A phenylalanine, set on a helix between lysine and glutamate side chains, was the most distinctive residue of the site examined on shikimate kinase from Hyphomicrobiales. The site also took in a loop with adjacent methionines and a stretch where basic, polar and aliphatic residues mingled.

The target sequence was: MHVVLVGMMASGKSSIGKVLSKTMNIPFLDIDKEIEFHEKRSIKSIFENSGERYFRKLESKIIIENLKEKKSTVIALGGGAFLNAAVRKNVNEKSISVWLDVNIESIITRVKKNQNRPLVEKKSDEEIKKIYEKRLKYYEMSKIHIDCNKKTKTECAEEIIFKLKNTGINENN

The starting design, a helical minibinder of 65 residues, was: MSEKEEWRRMLRRMLRYLREQGASPSAIAYFQGLEDALEAGTLPNLGDTPSDVIDFFFMIVEAEE

This is the structural model for those sequences.
């Protein structure tokens, strides 16, 4: 049984996923690293040389192929991957999807904190929030929802484990 | 190719696309700021992976439609 973490960029999918992997004693898979391994080049190079549409198709392919593996794994998806209907269907059929819910203002703040630049204009922020709100309906299709606002990565991982036990998923391979 | 050059090429591709699509000055300024930080040796941490930068780029593109 795979545990698949979904959510916006900077929601902590990788860091929480590593804690969860260690606590559950099952492997951790970062899909971005798997893409790079498969393509034998960095994601930056894939995007630069092959573009946006190619990256999204490749991402979807790699996710679906890895879901076929029998060994239970904690898998972190890229922020936009769960919006793809085929990815979402395969994830929900072959795994337990977990949405790491962080509000959009916190996500924007986390993204901007490492820049010495003026904040993005408030009008642009409101447009981004509208798109995020449209994405929420897809994340809500995940099986488990975790409010990760104002929680440590350990607290989020513990809550995931608690909810997995309540769904009767204690006998992973 | 160096990691810095890979970042630079990706950001330039993003900026080219945004300018071609007539994106807002604030959207362009954000990614220009990332390129400027890269050239100054202070590349921002945008979370866990380069795909997060790509996803944020798509969010901006969607917001400009």
């Amino acid at each position: 049984m795979h545990v698949v973490l979904v959510g916006m960029m900077a929601s902590g999918k990788s860091s929480i996923g590593k804690v969860l992997s260690k606590t559950m004693n099952i492997p951790f898979l970062d899909i971005d690293k798997e893409i790079e391994f498969h393509e034998k080049r960095s994601i930056k190079s894939i995007f630069e040389n092959s573009g946006e549409r190619y990256f999204r198709k490749l991402e979807s392919k790699i996710i679906i192929e890895n879901l076929k593996e029998k060994k239970s794994t904690v898998i972190a998806l890229g922020g936009g991957a769960f919006l793809n209907a085929a990815v979402r269907k395969n994830v929900n059929e072959k795994s337990i999807s977990v949405w790491l819910d962080v509000n959009i203002e916190s996500i924007i703040t986390r993204v901007k904190k490492n820049q010495n630049r003026p904040l993005v204009e408030k009008k642009s922020d409101e447009e981004i929030k509208k798109i995020y709100e449209k994405r929420l309906k897809y994340y809500e299709m995940s099986k488990i929802h975790i409010d990760c606002n104002k929680k440590t990565k350990t607290e989020c991982a513990e809550e995931i484990i608690f909810k997995l036990k309540n769904t009767g998923i204690n006998e992973n391979n | 190719m160096s990691e810095k050059e890979e970042w630079r090429r990706m950001l330039r591709r993003m900026l080219r696309y945004l300018r071609e699509q007539g994106a807002s000055p604030s959207a362009i300024a954000y990614f220009q700021g990332l390129e400027d930080a890269l050239e100054a040796g202070t590349l921002p941490n945008l979370g866990d992976t380069p795909s997060d930068v790509i996803d944020f780029f798509f969010m901006i593109v969607e917001a400009e439609e």

Every statement about binding rested on a computed assessment of the interface, and neither structures nor outcomes were measured. Each variant was made from the best design so far, called the reference, and compared with it. The starting design, which could not be placed reliably on the target, was the first reference.

With M10→D, M14→V and A63→H, the binder's predicted grip loosened. The changes replaced two methionines in helix 1 and enlarged an alanine in helix 3. Neither design had a dependable pose, so contacts could not explain the decline, and the reference stood.

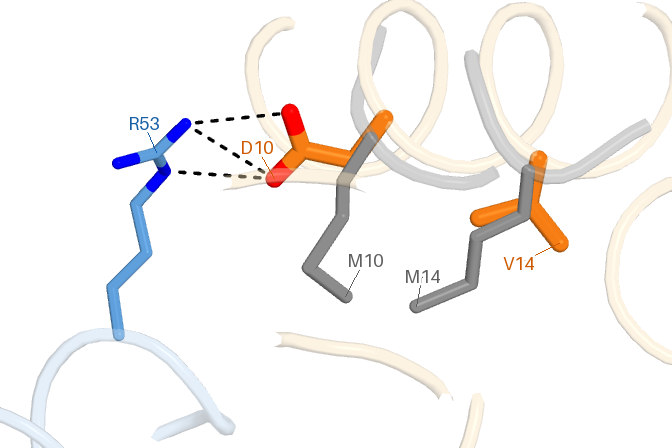
M10→D and M14→V are shown near target R53, with the old binder laid onto the new pose, old side chains in gray, new ones in orange and target residues in blue. Only one of the repeated predictions is pictured each time, with dashes for its possible hydrogen bonds; a bond that most other predictions lack is treated as absent in the text.

Relative to the reference, M14→I and M59→Y made a poorer predicted binder. Flexible methionines gave way to a branched side chain in helix 1 and an aromatic one in helix 3. Placement remained too uncertain to suggest a cause, and the changes were dropped.

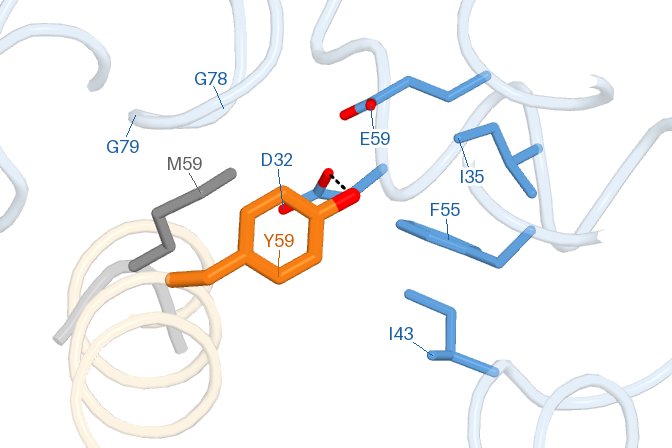
M59→Y is shown among target D32, I43, F55 and G79, with the old binder overlaid on the new pose.

P50→I and D55→R, both in helix 3, were expected to weaken binding. They removed a proline and reversed a charge, but again there was no trustworthy pose to interpret. Neither was kept.

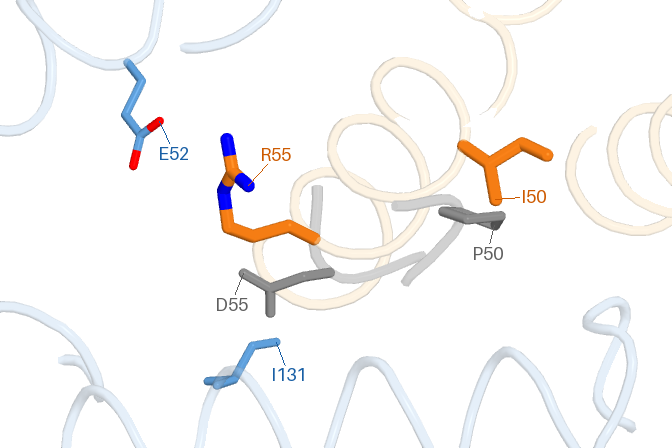
D55→R and P50→I appear with target E52 and I131, with the old binder overlaid on the new pose.

With A27→S in helix 2 and N45→D in a loop, the modelled grip stayed about the same. This variant could be placed, though binder S27 found no lasting partner and D45 only grazed target R110. The starting design remained the reference.

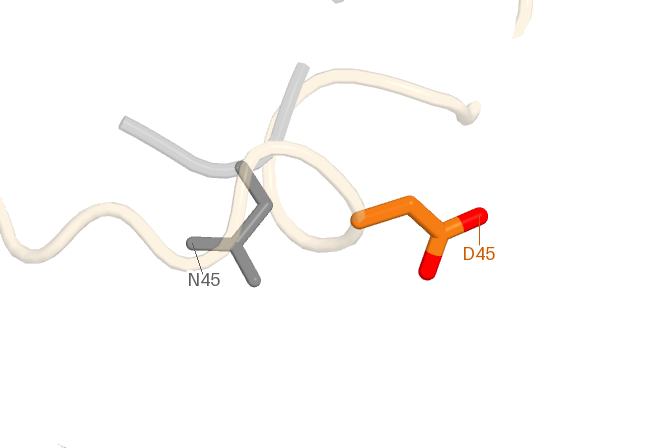
N45→D is shown with the old binder overlaid on the new pose and no target residue close enough to draw.

R13→Y, G33→N and L34→Y made a far better predicted binder than the reference. Where no reliable interface had existed, binder Y13 in helix 1 lay against target F47 and E48. In helix 2, N33 met target Q115, and Y34 rested on target M9 and V111. Engaging separate patches with two helices plausibly settled the binder's orientation, although no single change could be credited. All three were carried forward.

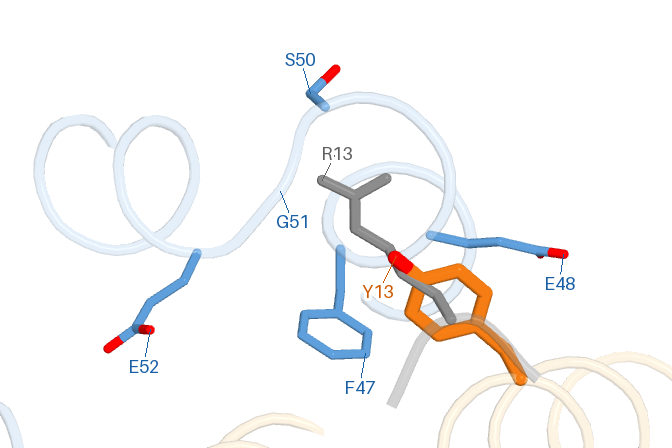
R13→Y is shown beside target F47, E48, S50, G51 and E52.

Y17→R, Y30→I and L46→D were expected to improve binding. In helix 1, R17 brushed target F47, whereas the tyrosine had lacked a steady contact. In helix 2, I30 retained packing against target V111 and K112 but gave up I128 and a hydrogen bond to D125. The loop leucine had leaned on target R110; the aspartate hydrogen-bonded to it through its own backbone, bonded to target S15 and formed a salt bridge with target K153.

Binder D48 also paired with target R110, while binder S26 and T49 lost hydrogen bonds. Matching acids to this basic region may have outweighed the losses, and the variant became the reference.

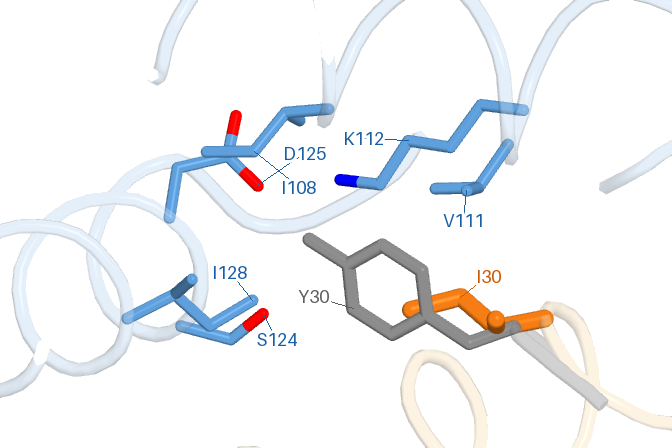
Y30→I is shown among target V111, K112, D125 and I128.

The computed grip tightened with A40→M and P50→L. In helix 2, M40 just reached target N116, where alanine had made no steady contact, and in helix 3, position 50 moved from target I43 to K44. The pose shifted, bringing binder Y13 against target G51 and into hydrogen bonds with target E52, at the cost of some contacts from binder I30, N33 and D46. The gain may have come from this reseating, and both changes were retained.

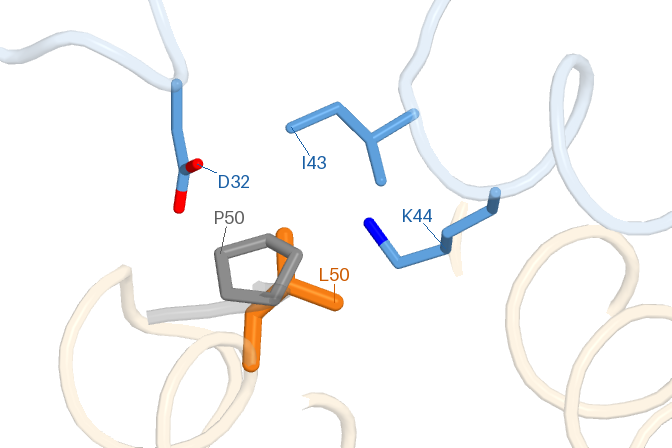
P50→L is shown near target D32, I43 and K44.

Relative to the reference, F57→V, F58→P and E62→Q made a far poorer predicted binder. Both helix 3 phenylalanines had covered target F47 and E52, with F58 extending to target F55 and R56, and binder E62 had paired with that arginine. The variant could no longer be placed with confidence and was discarded. Lost aromatic packing and a proline's disruption of the helix were both plausible causes.

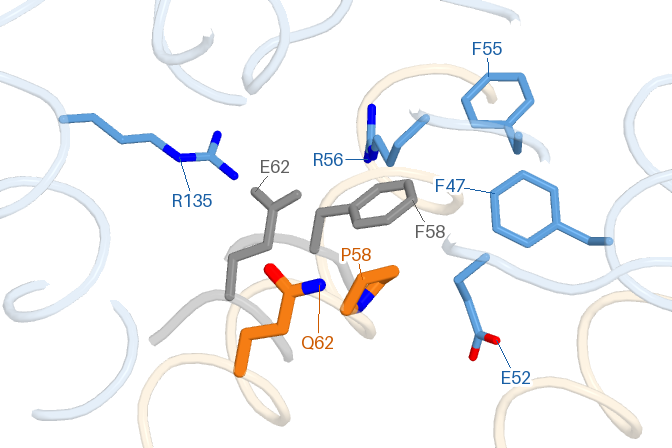
F58→P and E62→Q appear with target F47, E52, F55, R56 and R135.

Y13→F and D48→N were expected to leave binding much as it was. Binder F13 preserved the packing against target F47, E48 and G51 without the hydrogen bonds to E52. In helix 3, position 48 lost faint contacts with target S14 and R110, and binder D55 lost its bond to the backbone of target M9. The ring at position 13 thus seemed more important than its hydroxyl. The reference was unchanged.

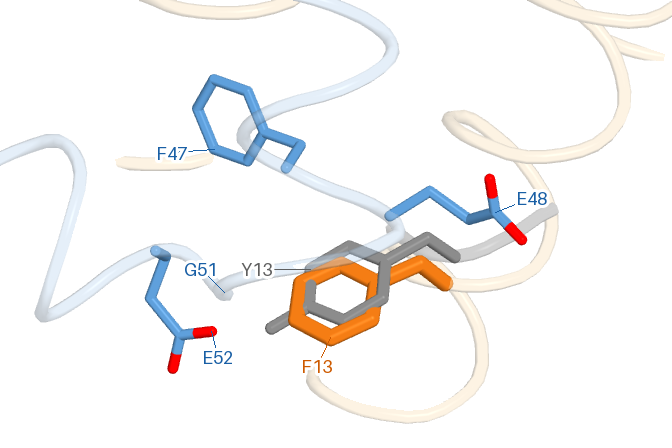
Y13→F is shown against target F47, E48, G51 and E52.

With R17→H, Q32→A and D52→W, the predicted grip loosened. Binder H17 still touched target E52 but lacked the salt bridge that arginine had by then formed, and A32 in helix 2 no longer reached target R117. In helix 3, W52 spread beyond target M9 and R110 to A10, V111 and N114, but sacrificed the salt bridge with R110. Broader packing apparently did not repay the lost charge pairs, and the variant was set aside.

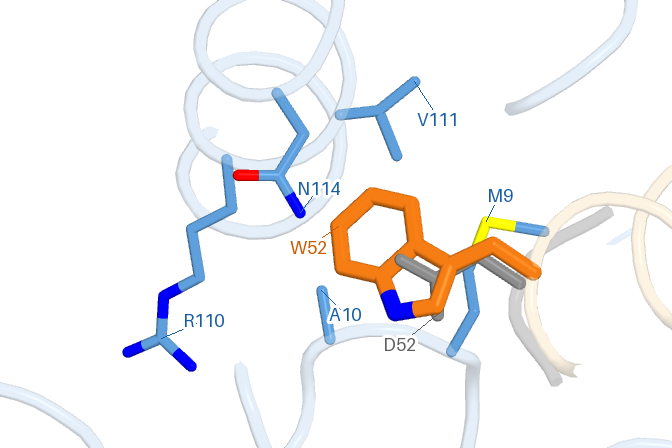
D52→W is shown among target M9, A10, R110, V111 and N114.

Y13→F and A63→L gave a poorer modelled binder than the reference. Binder F13 again kept its packing without the hydrogen bonds. Near the end of helix 3, L63 pressed on target I131 and K134, which alanine had only skimmed, and binder F56 lost target I128. Since Y13→F had been tolerated earlier, the bulkier leucine was the likelier cause, though it was not tested alone. Neither change was kept.

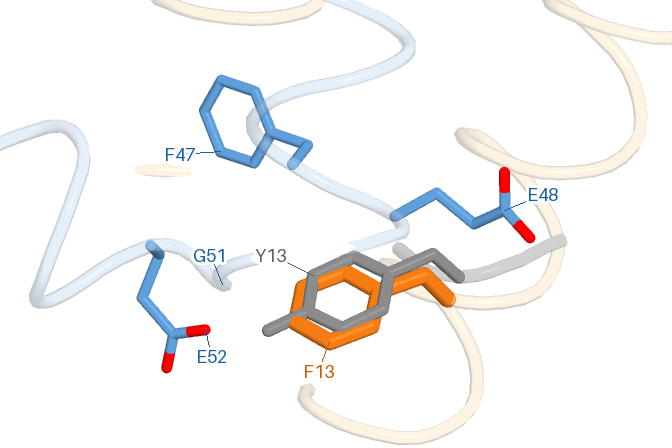
Target F47, E48, G51 and E52 are drawn around Y13→F.

R9→E, F56→L and F57→M were expected to weaken binding greatly. Binder R9 in helix 1 had formed a salt bridge with target E48; glutamate touched target K44 but put a like charge beside that acid. In helix 3, L56 kept target M9 while losing V111 and I128, and M57 kept target E52 while losing F47. Repulsion and thinner hydrophobic cover probably combined, despite some new contacts elsewhere, and the reference stood.

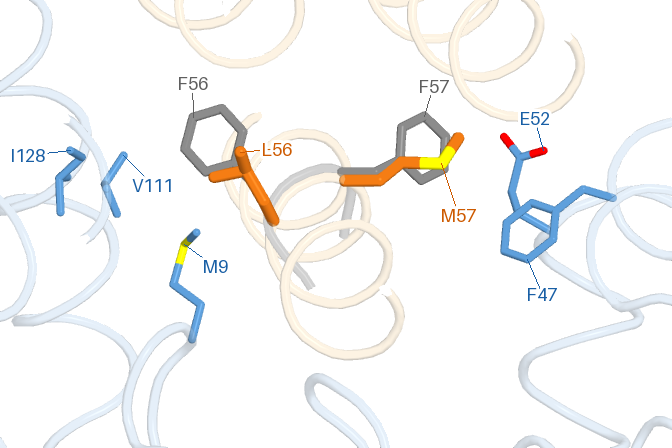
F56→L and F57→M appear with target M9, F47, E52, V111 and I128.

The computed grip loosened sharply with E6→W, W7→D and F58→Q. In helix 1, binder E6 and W7 had both lain against target K44, with E6 also hydrogen-bonded to target S42. Binder F58 had occupied the patch around target F47 and F55, for which a polar amide was presumably a poor match. No reliable pose survived to apportion the damage, and the changes were rejected.

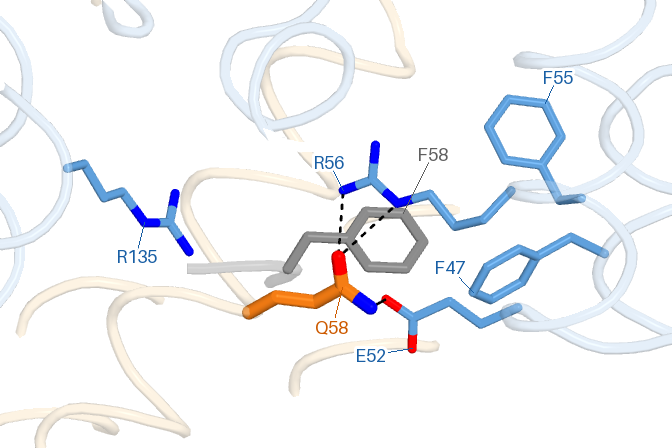
F58→Q is shown with target F47, E52, F55, R56 and R135.

Relative to the reference, D48→N and E62→Q made a roughly equivalent predicted binder. Neither helix 3 amide held a steady contact, so the glancing approach to target S14 and R110 and the salt bridge from binder E62 to target R56 disappeared. Both acids seemed dispensable here, which pointed to the phenylalanine replacements as the cause of the earlier collapse involving E62→Q. The reference was retained.

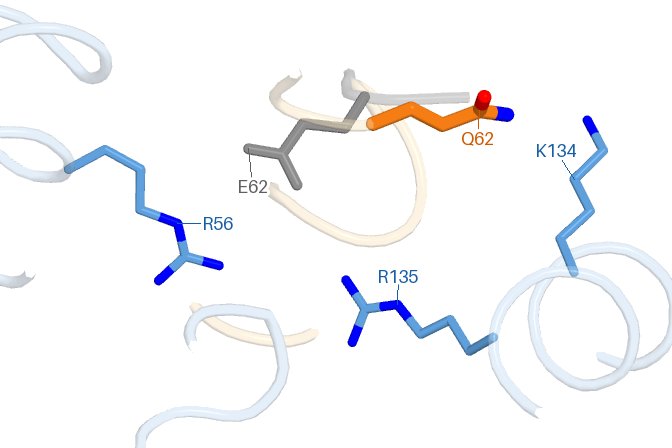
E62→Q is shown near target R56, K134 and R135.

Y13→F and M59→F were expected to weaken binding. Binder F13 behaved as before, while F59 added target M9 to the methionine's contacts with target M8, I131 and R135. Binder D48 gained bonds to the target backbone, but binder L50 lost target K44, binder F56 lost target V111, and binder D52 lost its salt bridge with target R110. A rigid ring at position 59 may have unsettled helix 3. The variant was not adopted.

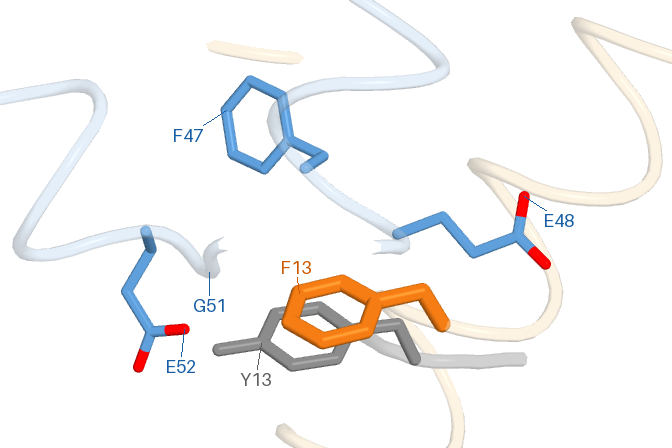
Y13→F is drawn alongside target F47, E48, G51 and E52.

With S26→E, D48→E and F56→I, the modelled grip tightened. In helix 2, position 26 traded packing against target S124 and a hydrogen bond to E127 for slight contact with target L119 and K123. Binder E48 formed a salt bridge with target R110, which the shorter aspartate had scarcely reached. Binder I56 kept target M9 and V111 but released I128. Elsewhere, binder A63 settled against target I131, and binder N33 lost a bond to the backbone of target N116. The longer acid offered the simplest explanation, although it was not isolated, and all three changes entered the reference.

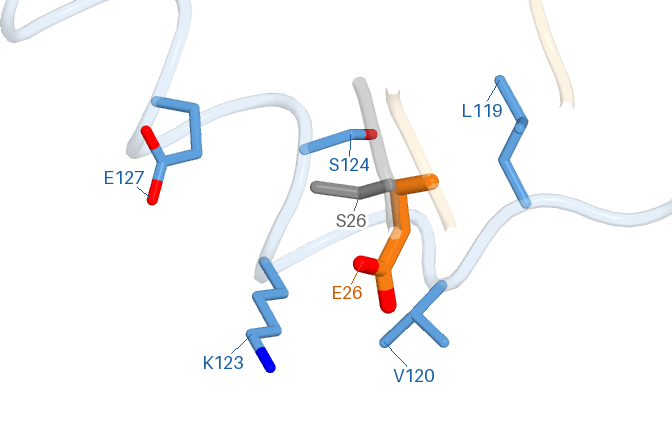
S26→E is shown near target L119, K123, S124 and E127.

E6→W and N33→H made a far poorer predicted binder than this reference. Binder W6 merely brushed target S42, losing glutamate's hydrogen bond there and its packing against target K44. Binder N33 had hydrogen-bonded to target Q115 and the backbone of R117, whereas histidine lay against target K112. The pose shifted, suggesting that one or both rings fitted badly where smaller polar groups had served. Both changes were abandoned.

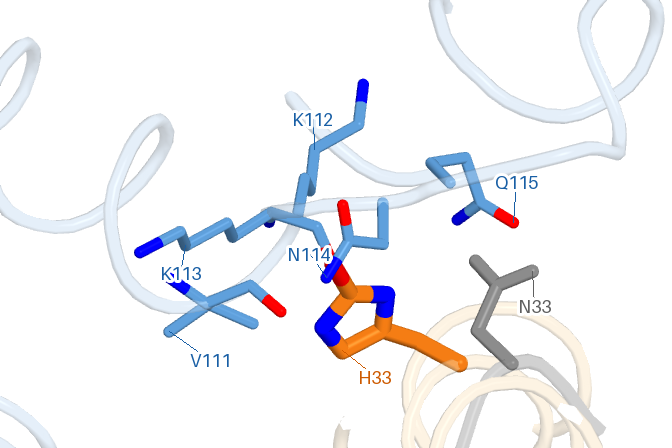
N33→H is shown beside target V111 through Q115, with the old binder overlaid on the new pose.

R17→N, I30→H and Q32→Y were expected to weaken binding severely. Binder N17 reduced the salt bridge with target E52 to a hydrogen bond. Binder H30 left the nonpolar target V111 and L119 to bond with Q115, and binder Y32 lost glutamine's hold on target R117. Binder D52 also parted from target R110. These scattered losses probably added up, and the reference stayed in place.

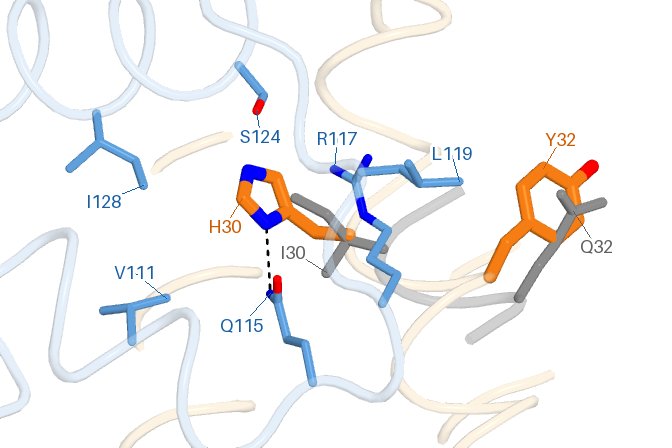
I30→H and Q32→Y appear with target V111, Q115, R117 and L119.

With Y13→R, D46→E and E48→D, the predicted grip loosened greatly. Binder R13 bonded to the backbone of target E48 but lost tyrosine's packing around target F47 and its bonds to target E52. The previously unengaged loop position 46 gained a salt bridge with target K113, while the shortened binder D48 lost its bridge to target R110. Because phenylalanine had once been tolerated at position 13, loss of the ring probably contributed, alongside the shorter acid. The changes were not kept.

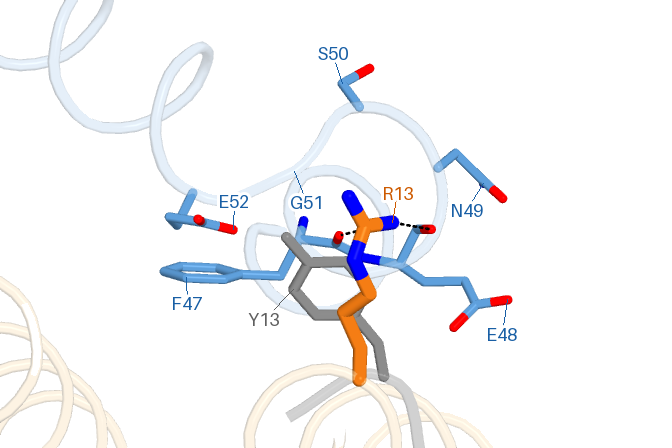
Y13→R is shown beside target F47 through E52.

The best design overall was therefore the reference established by S26→E, D48→E and F56→I, which also carried R13→Y, Y17→R, Y30→I, G33→N, L34→Y, A40→M, L46→D and P50→L. It had a confidently modelled interface and was predicted to bind far better than the starting design.

Its sequence was: MSEKEEWRRMLRYMLRRLREQGASPEAIAIFQNYEDALEMGTLPNDGETLSDVIDIFFMIVEAEE

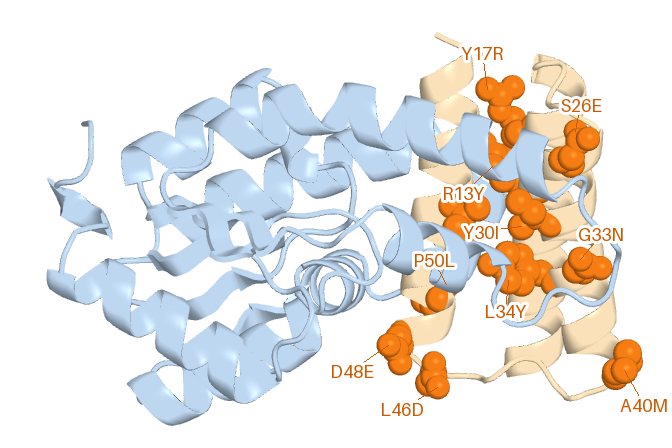
The whole final complex is shown with the target in pale blue, the binder in pale orange and side chains that differ from the start as orange spheres.

Taken together, the predictions favored a hydrophobic cover over target F47, built from aromatic rings at binder positions 13, 57 and 58 and supported by binder M10, M14 and I54. Nearby, binder W7 and L50 lay along target K44. Around target M8, M9, V111 and I131, they favored nonpolar side chains of modest size: isoleucine at binder positions 30 and 56, methionine at 59 and alanine at 63.

Around these patches, the predictions favored complementary charges and compact hydrogen-bonding groups. Arginine at binder position 17 faced target E52, acids at binder positions 48 and 52 faced target R110, and binder D36 and D55 paired with target R117 and R135, respectively. Binder Q32 and N33 bonded to the target loop bearing Q115 and R117, and binder E6 to target S42. The hydroxyl of binder Y13 and the charge of binder E62 appeared less important.

The predictions disfavored variants that stripped rings from around target F47, placed an acid at binder position 9 beside target E48, or put proline in the middle of helix 3. They also disfavored those with rings at binder positions 6, 32, 33, 52 or 59, or leucine at 63. Because the changes always came in groups, each of these preferences remained an inference from combinations.